# Designing a Minibinder Against the DXP Reductoisomerase C-terminal Domain

The target is a DXP reductoisomerase C-terminal domain-containing protein from Planctomycetia, and the binder is a 72-residue minibinder.

Target sequence: MSGPTKRTDWSIPQTLQLLPPDFEAFPALRLGFEVAASGGTCGAVLNAANEVAVERFLQGKLDFLCITRLVQDILGHHNYDSVPTLQQLTAVDNWAREEARRWKS

Starting binder sequence: NLSEEEAAELVLLLLFASSFAVAKEGGGSDPEAKEYAKKTLRRILKKALNWSDEEVDKAVDAIEKLFDSIMS

Predicted structure:
């Protein structure tokens, strides 16, 4: 019997590998830049939702394939404003984080 | 099919990129936007995982290098 063989336990530090670009694996990255470039509230919502989704993923509470769905769903339901005030940005940021925390596939 | 390690790299890269984009939209220079993205990644990794500062910094540096190679 070999020793411990658990391959991915994120509570244990992992060595990250630098991968060659794989554009099939990067659709979420391209979407992220396209959404941020739309301006207004979109970047704040994307970033806030993504932070929570990544945290949940690392804690084993959200599947990798659900991250893009979560972000797209929250973006599609936020109150878009093309020229938001700071107060609107703060409000939509808080809203996006709460929505991402409770999101279910 | 992505390995869990490959998925984690992509997830962290996405967070870095979105944080960078937000800082750029807010008027930050490229160096300022990278610093914001690195701080965000450090904060999330430390919050979500019980890694040492050294291990977190290695992961942040690796993601920054990947981001730079894609954006160059």
């Amino acid at each position: 019997m070999s020793g411990p063989t658990k391959r991915t336990d994120w509570s244990i530090p992992q060595t990250l590998q630098l991968l060659p670009p794989d554009f099939e694996a990067f659709p979420a990255l391209r979407l992220g830049f396209e959404v941020a470039a739309s301006g207004g509230t979109c970047g704040a919502v994307l970033n806030a939702a993504n932070e929570v989704a990544v945290e949940r993923f690392l804690q084993g509470k959200l599947d990798f394939l659900c991250i893009t769905r979560l972000v797209q769903d929250i973006l599609g339901h936020h109150n878009y404003d093309s020229v938001p005030t700071l107060q609107q940005l703060t409000a939509v940021d808080n809203w996006a984080r709460e929505e991402a925390r409770r999101w279910k596939s | 099919n992505l390995s869990e390690e490959e998925a984690a790299e992509l997830v962290l890269l996405l967070l870095f990129a979105s944080s960078f984009a937000v800082a750029k939209e807010g008027g930050g220079s490229d160096p300022e936007a990278k610093e914001y993205a690195k701080k965000t990644l450090r904060r999330i990794l430390k919050k979500a995982l019980n890694w040492s500062d050294e291990e977190v910094d290695k992961a942040v540096d690796a993601i920054e290098k990947l981001f730079d190679s894609i954006m160059s």

Every structure and every ranking below was computed: these are predicted changes in binding, and none was measured.

## 1. E4D/E5N/L13F

The first variant joined three swaps in the binder's first helix, E4D, E5N and L13F. It ranked lower than the starting design, which remained the running best. In the starting design, E4 packed against the target's T8, in a loop, while E5 only grazed R7 and T8. The shorter D4 still packed on T8 and added hydrogen bonds to its side chain and backbone. N5 turned to the target's L16 instead. Position 13 had no steady contact with the target as either leucine or phenylalanine. On paper the new contacts look at least as good as the old, so they do not explain the lower rank.

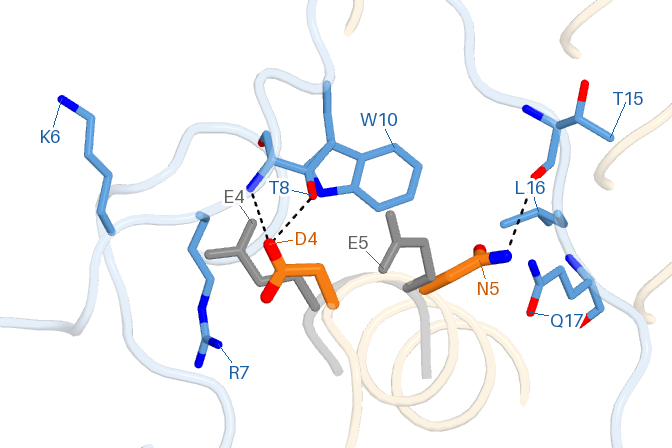
Close-up of E4D and E5N, with the old binder side chains in gray, the new ones in orange and target residues including R7, T8 and L16 in blue. These views use one predicted model apiece and draw its polar contacts as dashes; the text counts only contacts that most of the models share.

## 2. S18V

This variant made one swap, S18V, in the middle of the binder's first helix. It ranked far higher than the starting design and became the running best. S18 had packed on the target's L46 and hydrogen-bonded to N47 and N50, all on a target helix. V18 gave up those hydrogen bonds but packed on both L46 and N50. A likely reason is that valine, being nonpolar, suits the greasy side chain of L46 better than serine does.

The pose also shifted. Binder residues L12, A21 and E25 gained contacts with the target's L58, F33 and A36, while the backbone hydrogen bond from L14 to N50 and the one from S19 to N47 disappeared. Some of the gain may therefore come from the new placement as a whole.

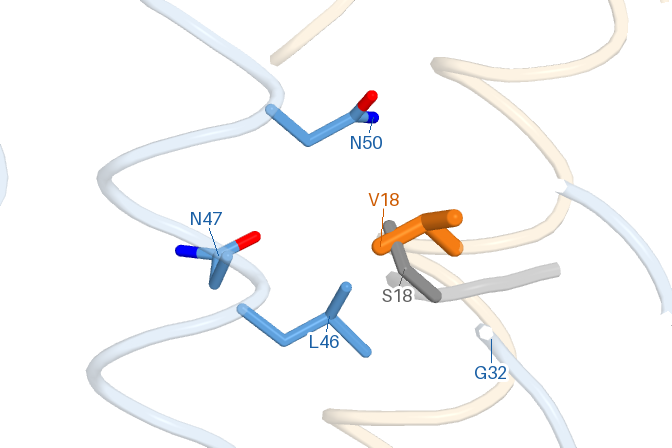
Close-up of S18V on the binder, with the target's L46, N47 and N50 nearby.

## 3. L15H

Here L15, also in the first helix, was swapped for histidine. L15H ranked far lower, so the running best still carried only S18V. Both L15 and H15 packed on the target's E51 and V54, so the list of partners at this position did not change. Around it, the binder's I44 picked up contacts with E51 and V54, and T40 lost its contact with E51. The probable cause is polarity: histidine is a poorer match than leucine for the nonpolar side chain of V54.

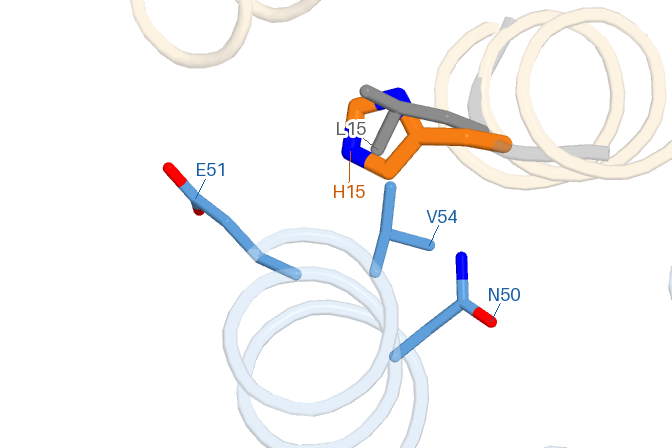
Close-up of L15H, with the old binder laid onto the new pose and the target's N50, E51 and V54 drawn.

## 4. L14Y/A48L/L49K

This variant combined L14Y in the first helix with A48L and L49K in the second. It ranked far lower than the running best and was set aside. L14 had packed on the target's A28; the larger Y14 kept that contact and added N50 and I67. L48 likewise kept alanine's contacts with E55 and L58 and reached Q59 as well. K49 was different, since it lost the contact that L49 had made with L58. The binder's L12 also came away from L58. Putting a charged lysine where a leucine had met a leucine may have weakened this greasy patch, but the three swaps were tested together and the blame cannot be divided.

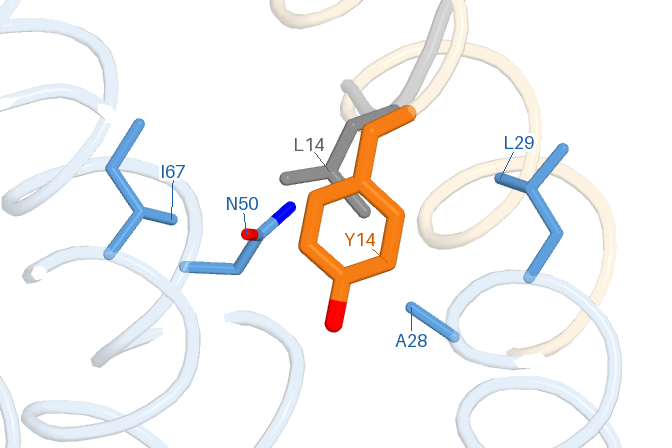
Close-up of L14Y, with the old binder laid onto the new pose beside the target's A28, N50 and I67.

## 5. L14M

Position 14 was then tested alone, with methionine in place of leucine. L14M ranked about level with the running best, which was kept. The contact moved from A28 to I67, both on target helices. Leucine and methionine are both nonpolar and similar in size, which probably explains why the exchange cost so little.

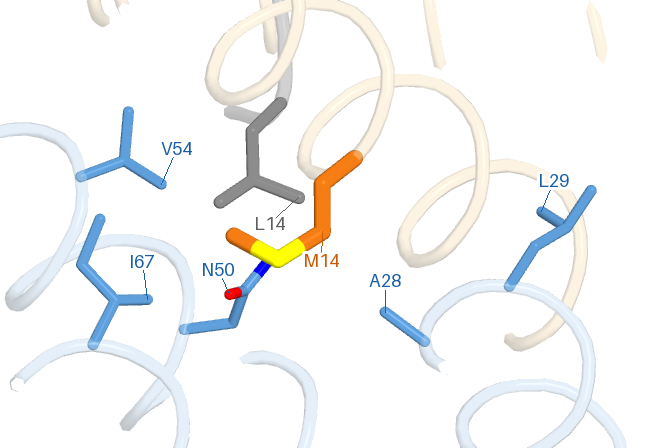
Close-up of L14M on the binder, with target residues A28 and I67 among those drawn.

## 6. V11F/R43H/A48Y

Three swaps came together here: V11F in the first helix, and R43H and A48Y in the second. The variant ranked far lower, and the running best was unchanged. In that design V11 sat among the target's V54, F57, F64 and I67, and A48 packed on E55 and L58. R43 formed a salt bridge with E51, although it also lay close to the like-charged R97. The prediction did not settle on a dependable pose for the variant, so its new contacts cannot be read. One possibility is crowding, because V11F and A48Y both put a bulky ring where a smaller side chain had fitted.

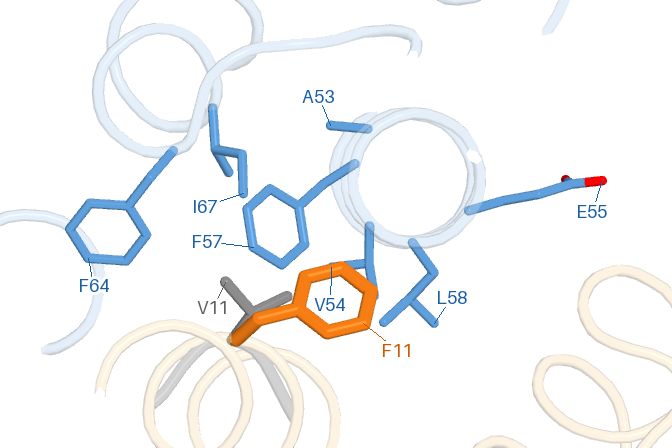
Close-up of V11F, with the variant laid onto the earlier design's pose near the target's V54, F57, F64 and I67.

## 7. L10I/A21K/I44M

This variant carried L10I and A21K in the first helix and I44M in the second. It ranked lower than the running best and was not carried forward. I10 kept L10's contact with the target's F64 but lost F26. K21 exchanged F33 for A36. M44 reached further than isoleucine, touching E51, V54 and L58 as well as E55. Meanwhile, R43 lost its salt bridge with E51, along with its closeness to R97, and A48 lost E55. The missing salt bridge, a favorable pairing of opposite charges, may have contributed, but no single swap can be held responsible.

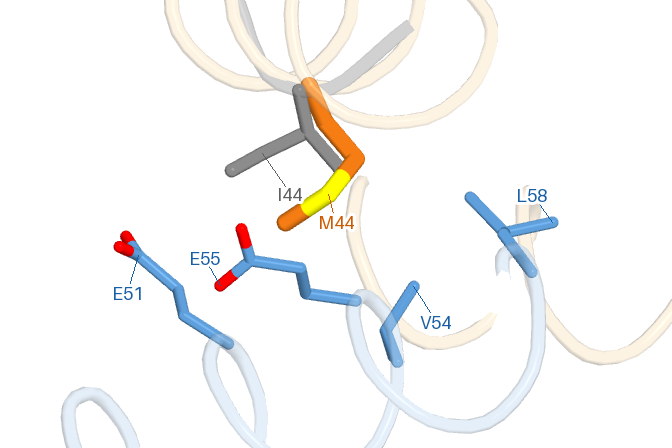
Close-up of I44M, with the old binder laid onto the new pose and the target's E51, V54, E55 and L58 drawn.

## 8. E25Y/R43S/I70N

The swaps here were spread across all three helices: E25Y in the first, R43S in the second and I70N in the third. The variant ranked far lower, leaving the running best in place. Before the change, E25 packed on the target's A36, R43 paired with E51, and I70 had no steady contact. No reliable pose emerged for the variant, so the fate of those contacts is unknown. Serine carries no charge and cannot replace arginine's salt bridge with E51, which may be part of the loss.

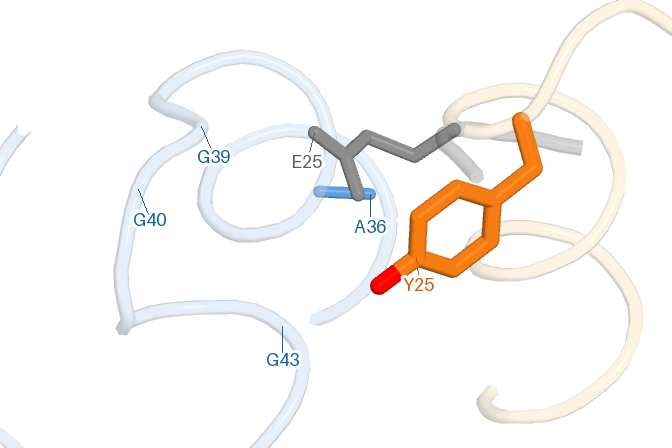
Close-up of E25Y, with the variant laid onto the earlier design's pose near the target's A36, G39, G40 and G43.

## 9. Y36L/R43A/M71E

Next came Y36L and R43A in the second helix with M71E near the end of the third. This combination also ranked far lower, and the running best stood. Y36 had hydrogen-bonded to the target's N47, and R43 had formed its salt bridge with E51, while M71 touched nothing steadily. Again the predicted pose was too uncertain to interpret. Neither the leucine nor the alanine side chain can make the polar contact it replaced, which is a plausible reason for the drop, though the swaps were not separated.

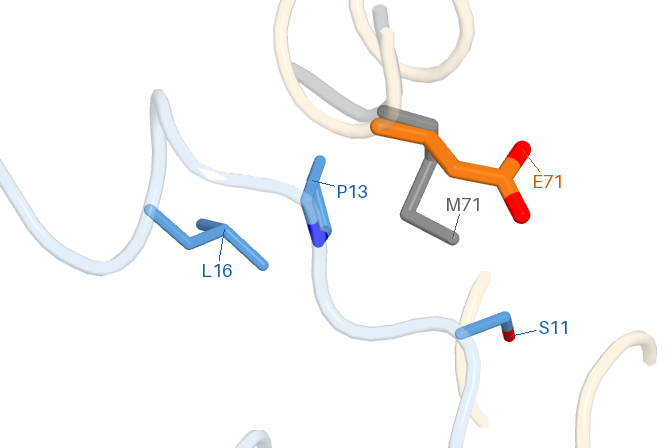
Close-up of M71E, with the variant laid onto the earlier design's pose and the target's S11, P13 and L16 drawn.

## 10. A21I/I44R/K47M

This variant joined A21I in the first helix to I44R and K47M in the second. It ranked far lower than the running best, which did not change. A21 had packed on the target's F33 and I44 on E55, while K47 both packed on E55 and formed a salt bridge with it. The variant's pose could not be trusted, so no new contacts can be described. Methionine has no charge to offer E55, and losing that pairing may have hurt, but the other two swaps could matter just as much.

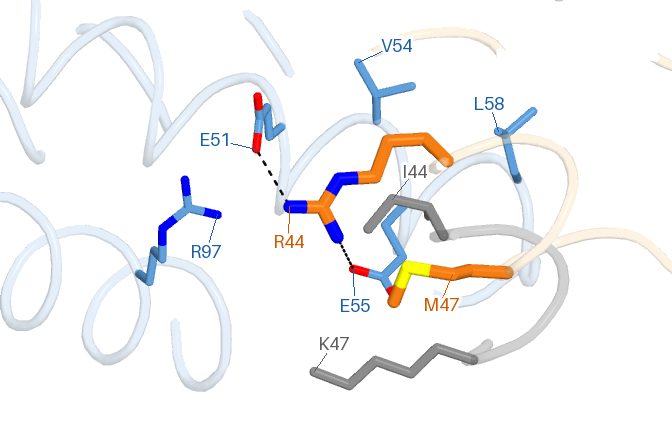
Close-up of I44R and K47M on the binder, facing target residues that include E51, E55 and R97.

## 11. E4R

A single swap reversed the charge at position 4, near the start of the first helix. E4R ranked about level with the running best and was not adopted. After the pose shift that came with S18V, E4 no longer had a steady contact with the target, and R4 found none either. A side chain that touches nothing has little to gain or lose, which fits the flat result.

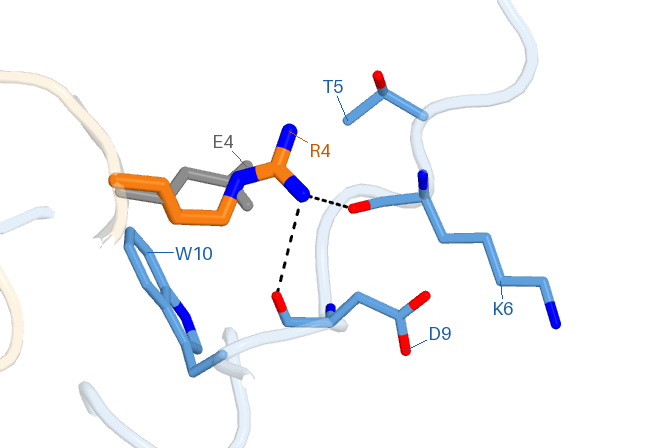
Close-up of E4R, with the old binder laid onto the new pose near the target's T5, K6, D9 and W10.

## 12. A7L/T40G/R43G

Here A7L in the first helix was combined with two glycines in the second, T40G and R43G. The variant ranked far lower, and the running best was retained. L7 still packed on the target's F64, as A7 had. G40 only brushed E51, where T40 had packed, and G43 had no steady contact in place of arginine's salt bridge with E51. The pose shifted too: S19 gained a hydrogen bond to N47 and I44 a contact with E51, while L2 lost F64. Glycine has no side chain with which to hold E51, so the two glycines probably weakened that area, although A7L was never tested apart from them.

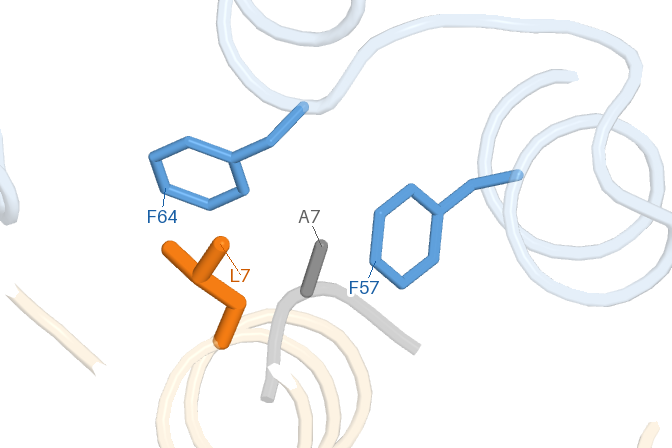
Close-up of A7L on the binder, with the target's F57 and F64.

## 13. I70L

This variant changed only I70, in the third helix, to leucine. I70L ranked about the same as the running best, which was kept. Neither side chain made a steady contact with the target. The two are also close in size and equally nonpolar, so a flat result is unsurprising.

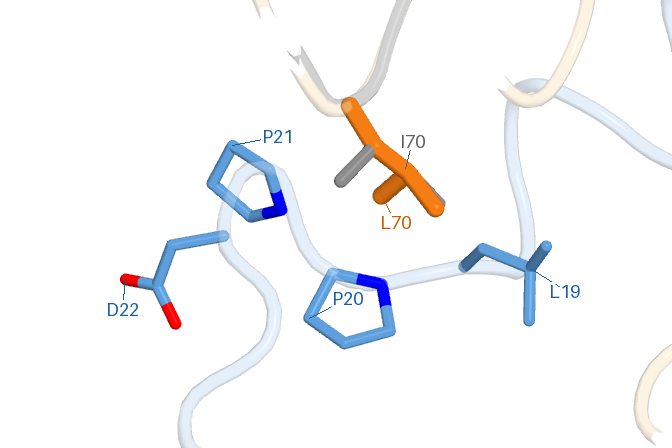
Close-up of I70L, with the old binder laid onto the new pose and the target's L19, P20, P21 and D22 drawn.

## 14. A7K/E9L/V11A

Three swaps in the first helix were made together: A7K, E9L and V11A. The variant ranked higher, by a plain margin, and became the running best, so these swaps joined S18V. K7 still packed on the target's F64. E9 had made no steady contact, whereas L9 packed on T8 and W10. A11 kept only F57 from valine's larger set, giving up V54, F64 and I67.

Elsewhere, the binder's E5 gained T8, A59 and A62 both gained W10, and L2 lost F64. The new leucine against aromatic W10 is a reasonable explanation for the gain, since both are largely nonpolar. Even so, the swaps were never separated, and V11A on its own might be neutral or even costly.

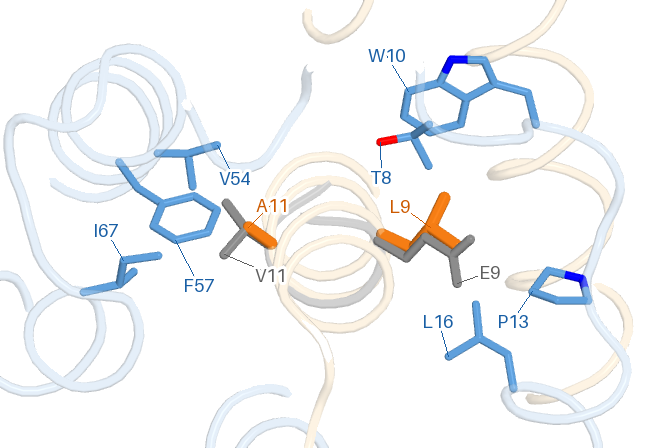
Close-up of E9L and V11A, with the old binder laid onto the new pose and the target's T8, W10, V54 and F57 among the residues drawn.

## 15. R43V/I44L/A59K

Built on the new running best, this variant carried R43V and I44L in the second helix and A59K in the third. It ranked lower and was dropped. V43 made no steady contact, so the salt bridge with the target's E51 was gone. L44 did well by comparison, packing on E51 and V54 as well as E55. K59 lost A59's contact with W10, and L9 and L12 came away from W10 too, while E5 lost T8. Valine's inability to pair with the charge on E51 may explain part of the drop, but the disturbance around W10 could be as important.

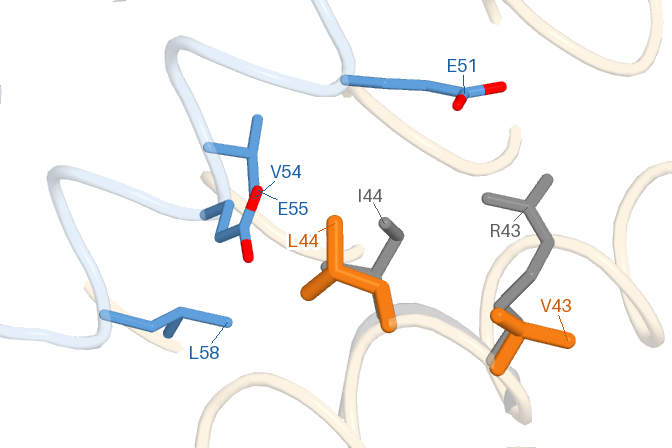
Close-up of I44L and R43V on the binder, with the target's E51, V54, E55 and L58.

## 16. I44M/S69H/I70L

I44M in the second helix was joined by S69H and I70L in the third. The variant ranked about level with the running best, which was not replaced. M44 kept the target's E55 and added E51 and L58. Position 69 had no steady contact before or after, and both I70 and L70 packed on F26. A48 lost E55, and R43 was no longer so close to R97. Methionine and isoleucine are both nonpolar, which may be why position 44 accepted the exchange in this setting.

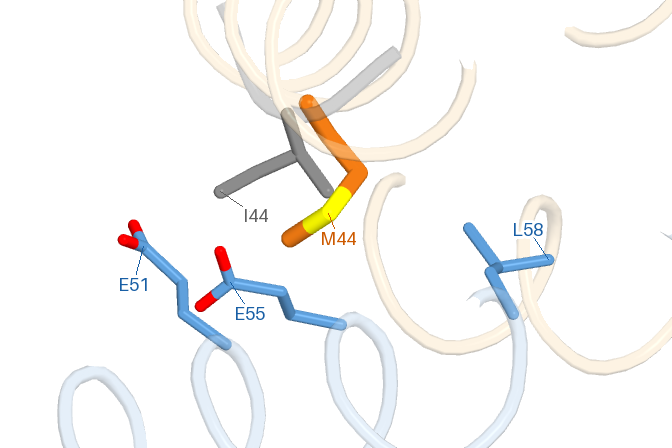
Close-up of I44M on the binder, with the target's E51, E55 and L58.

## 17. L15H

Histidine was placed at position 15 again, this time on a design that also held A7K, E9L and V11A. L15H ranked lower than the running best, which stayed as it was. H15 hydrogen-bonded to the target's N50 and packed on N50 and E51, but it lost leucine's contact with V54. A11 reached V54 instead, S19 gained a hydrogen bond to N47, and I44 gained E51. In exchange, E5 lost T8, L12 lost L58 and V18 lost N50. As before, the likely problem is a polar side chain where a nonpolar one suits V54, and the new hydrogen bond did not make up for it.

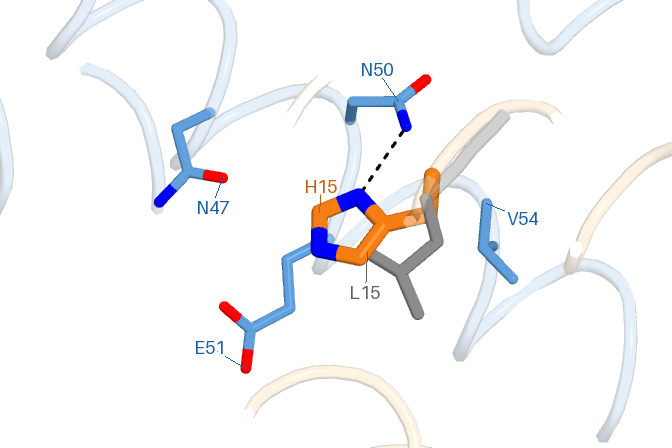
Close-up of L15H on the later design, with the target's N47, N50, E51 and V54.

## 18. A8I/K65V/I70L

This variant paired A8I in the first helix with K65V and I70L in the third. It ranked about the same as the running best and was not taken up. A8 had barely reached the target's P4 and F57, while I8 packed properly on F57. K65 had no steady contact, but V65 packed on I12. L70 kept I70's contact with F26. The binder's L2 and F67 also gained F64 and F33. The contacts suggest an improvement that the ranking did not show, and nothing in them explains why.

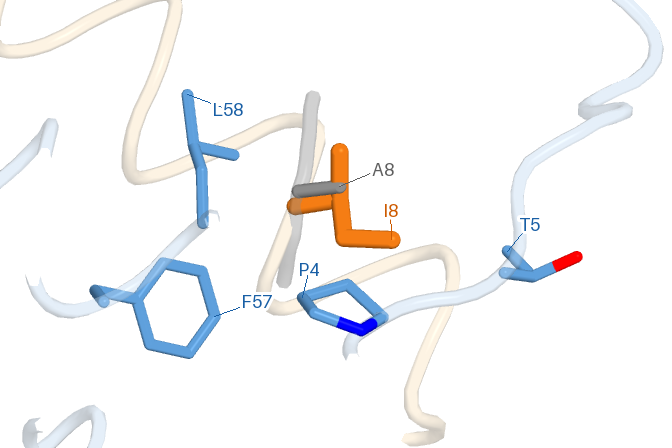
Close-up of A8I on the binder, with the target's P4, T5, F57 and L58.

## 19. A62W

The last variant placed a large aromatic side chain in the third helix, with A62W as its only swap. It ranked about level with the running best, which therefore kept its alanine. A62 had packed on the target's W10; W62 packed on L16 instead, and the binder's E6 gained T15. One nonpolar contact seems to have been traded for another, which would fit the lack of change.

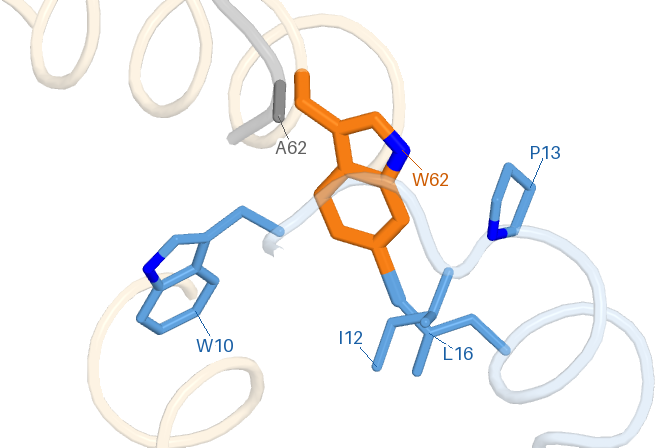
Close-up of A62W on the binder, with the target's W10, I12, P13 and L16.

## The overall best design

The best design overall was the variant from trial 14, which differs from the start by A7K, E9L, V11A and S18V. It ranked far higher than the starting design, and its predicted interface is a confident one.

Final binder sequence: NLSEEEKALLALLLLFAVSFAVAKEGGGSDPEAKEYAKKTLRRILKKALNWSDEEVDKAVDAIEKLFDSIMS

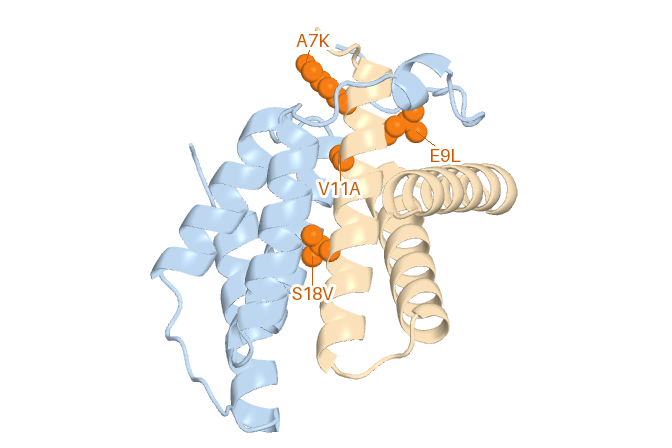
The whole final complex, with the target in pale blue, the binder in pale orange and the side chains that differ from the start shown as orange spheres.

## What this target wants from a binder

The predictions favor a first helix that turns a nonpolar face to the target. The clearest lessons come from swaps tested alone. Position 18 favors valine over serine beside L46, and position 15 favors leucine over histidine beside V54, a result seen in two different designs. Position 14 accepts leucine or methionine near A28 and I67. Leucine at position 9, against T8 and W10, looks helpful, but it arrived together with A7K and V11A.

The second helix appears to need positive charge facing the target's acidic residues. R43 pairs with E51 and K47 with E55. Every variant that replaced either one ranked lower, though always with other swaps present. Y36, which hydrogen-bonds to N47, deserves similar caution. Position 44 tolerated methionine in one combination, so a nonpolar side chain there seems sufficient. A48 is best kept small until a larger residue is tested alone, as both larger versions appeared in combinations that ranked far lower.

Other positions offer more freedom. Position 4 tolerated a reversal of charge, position 70 accepted leucine in place of isoleucine, and position 62 accepted tryptophan without benefit. The predictions advise against polar groups facing V54 or L46, and against giving up the charges that meet E51 and E55. They also show that extra contacts alone do not guarantee a higher rank.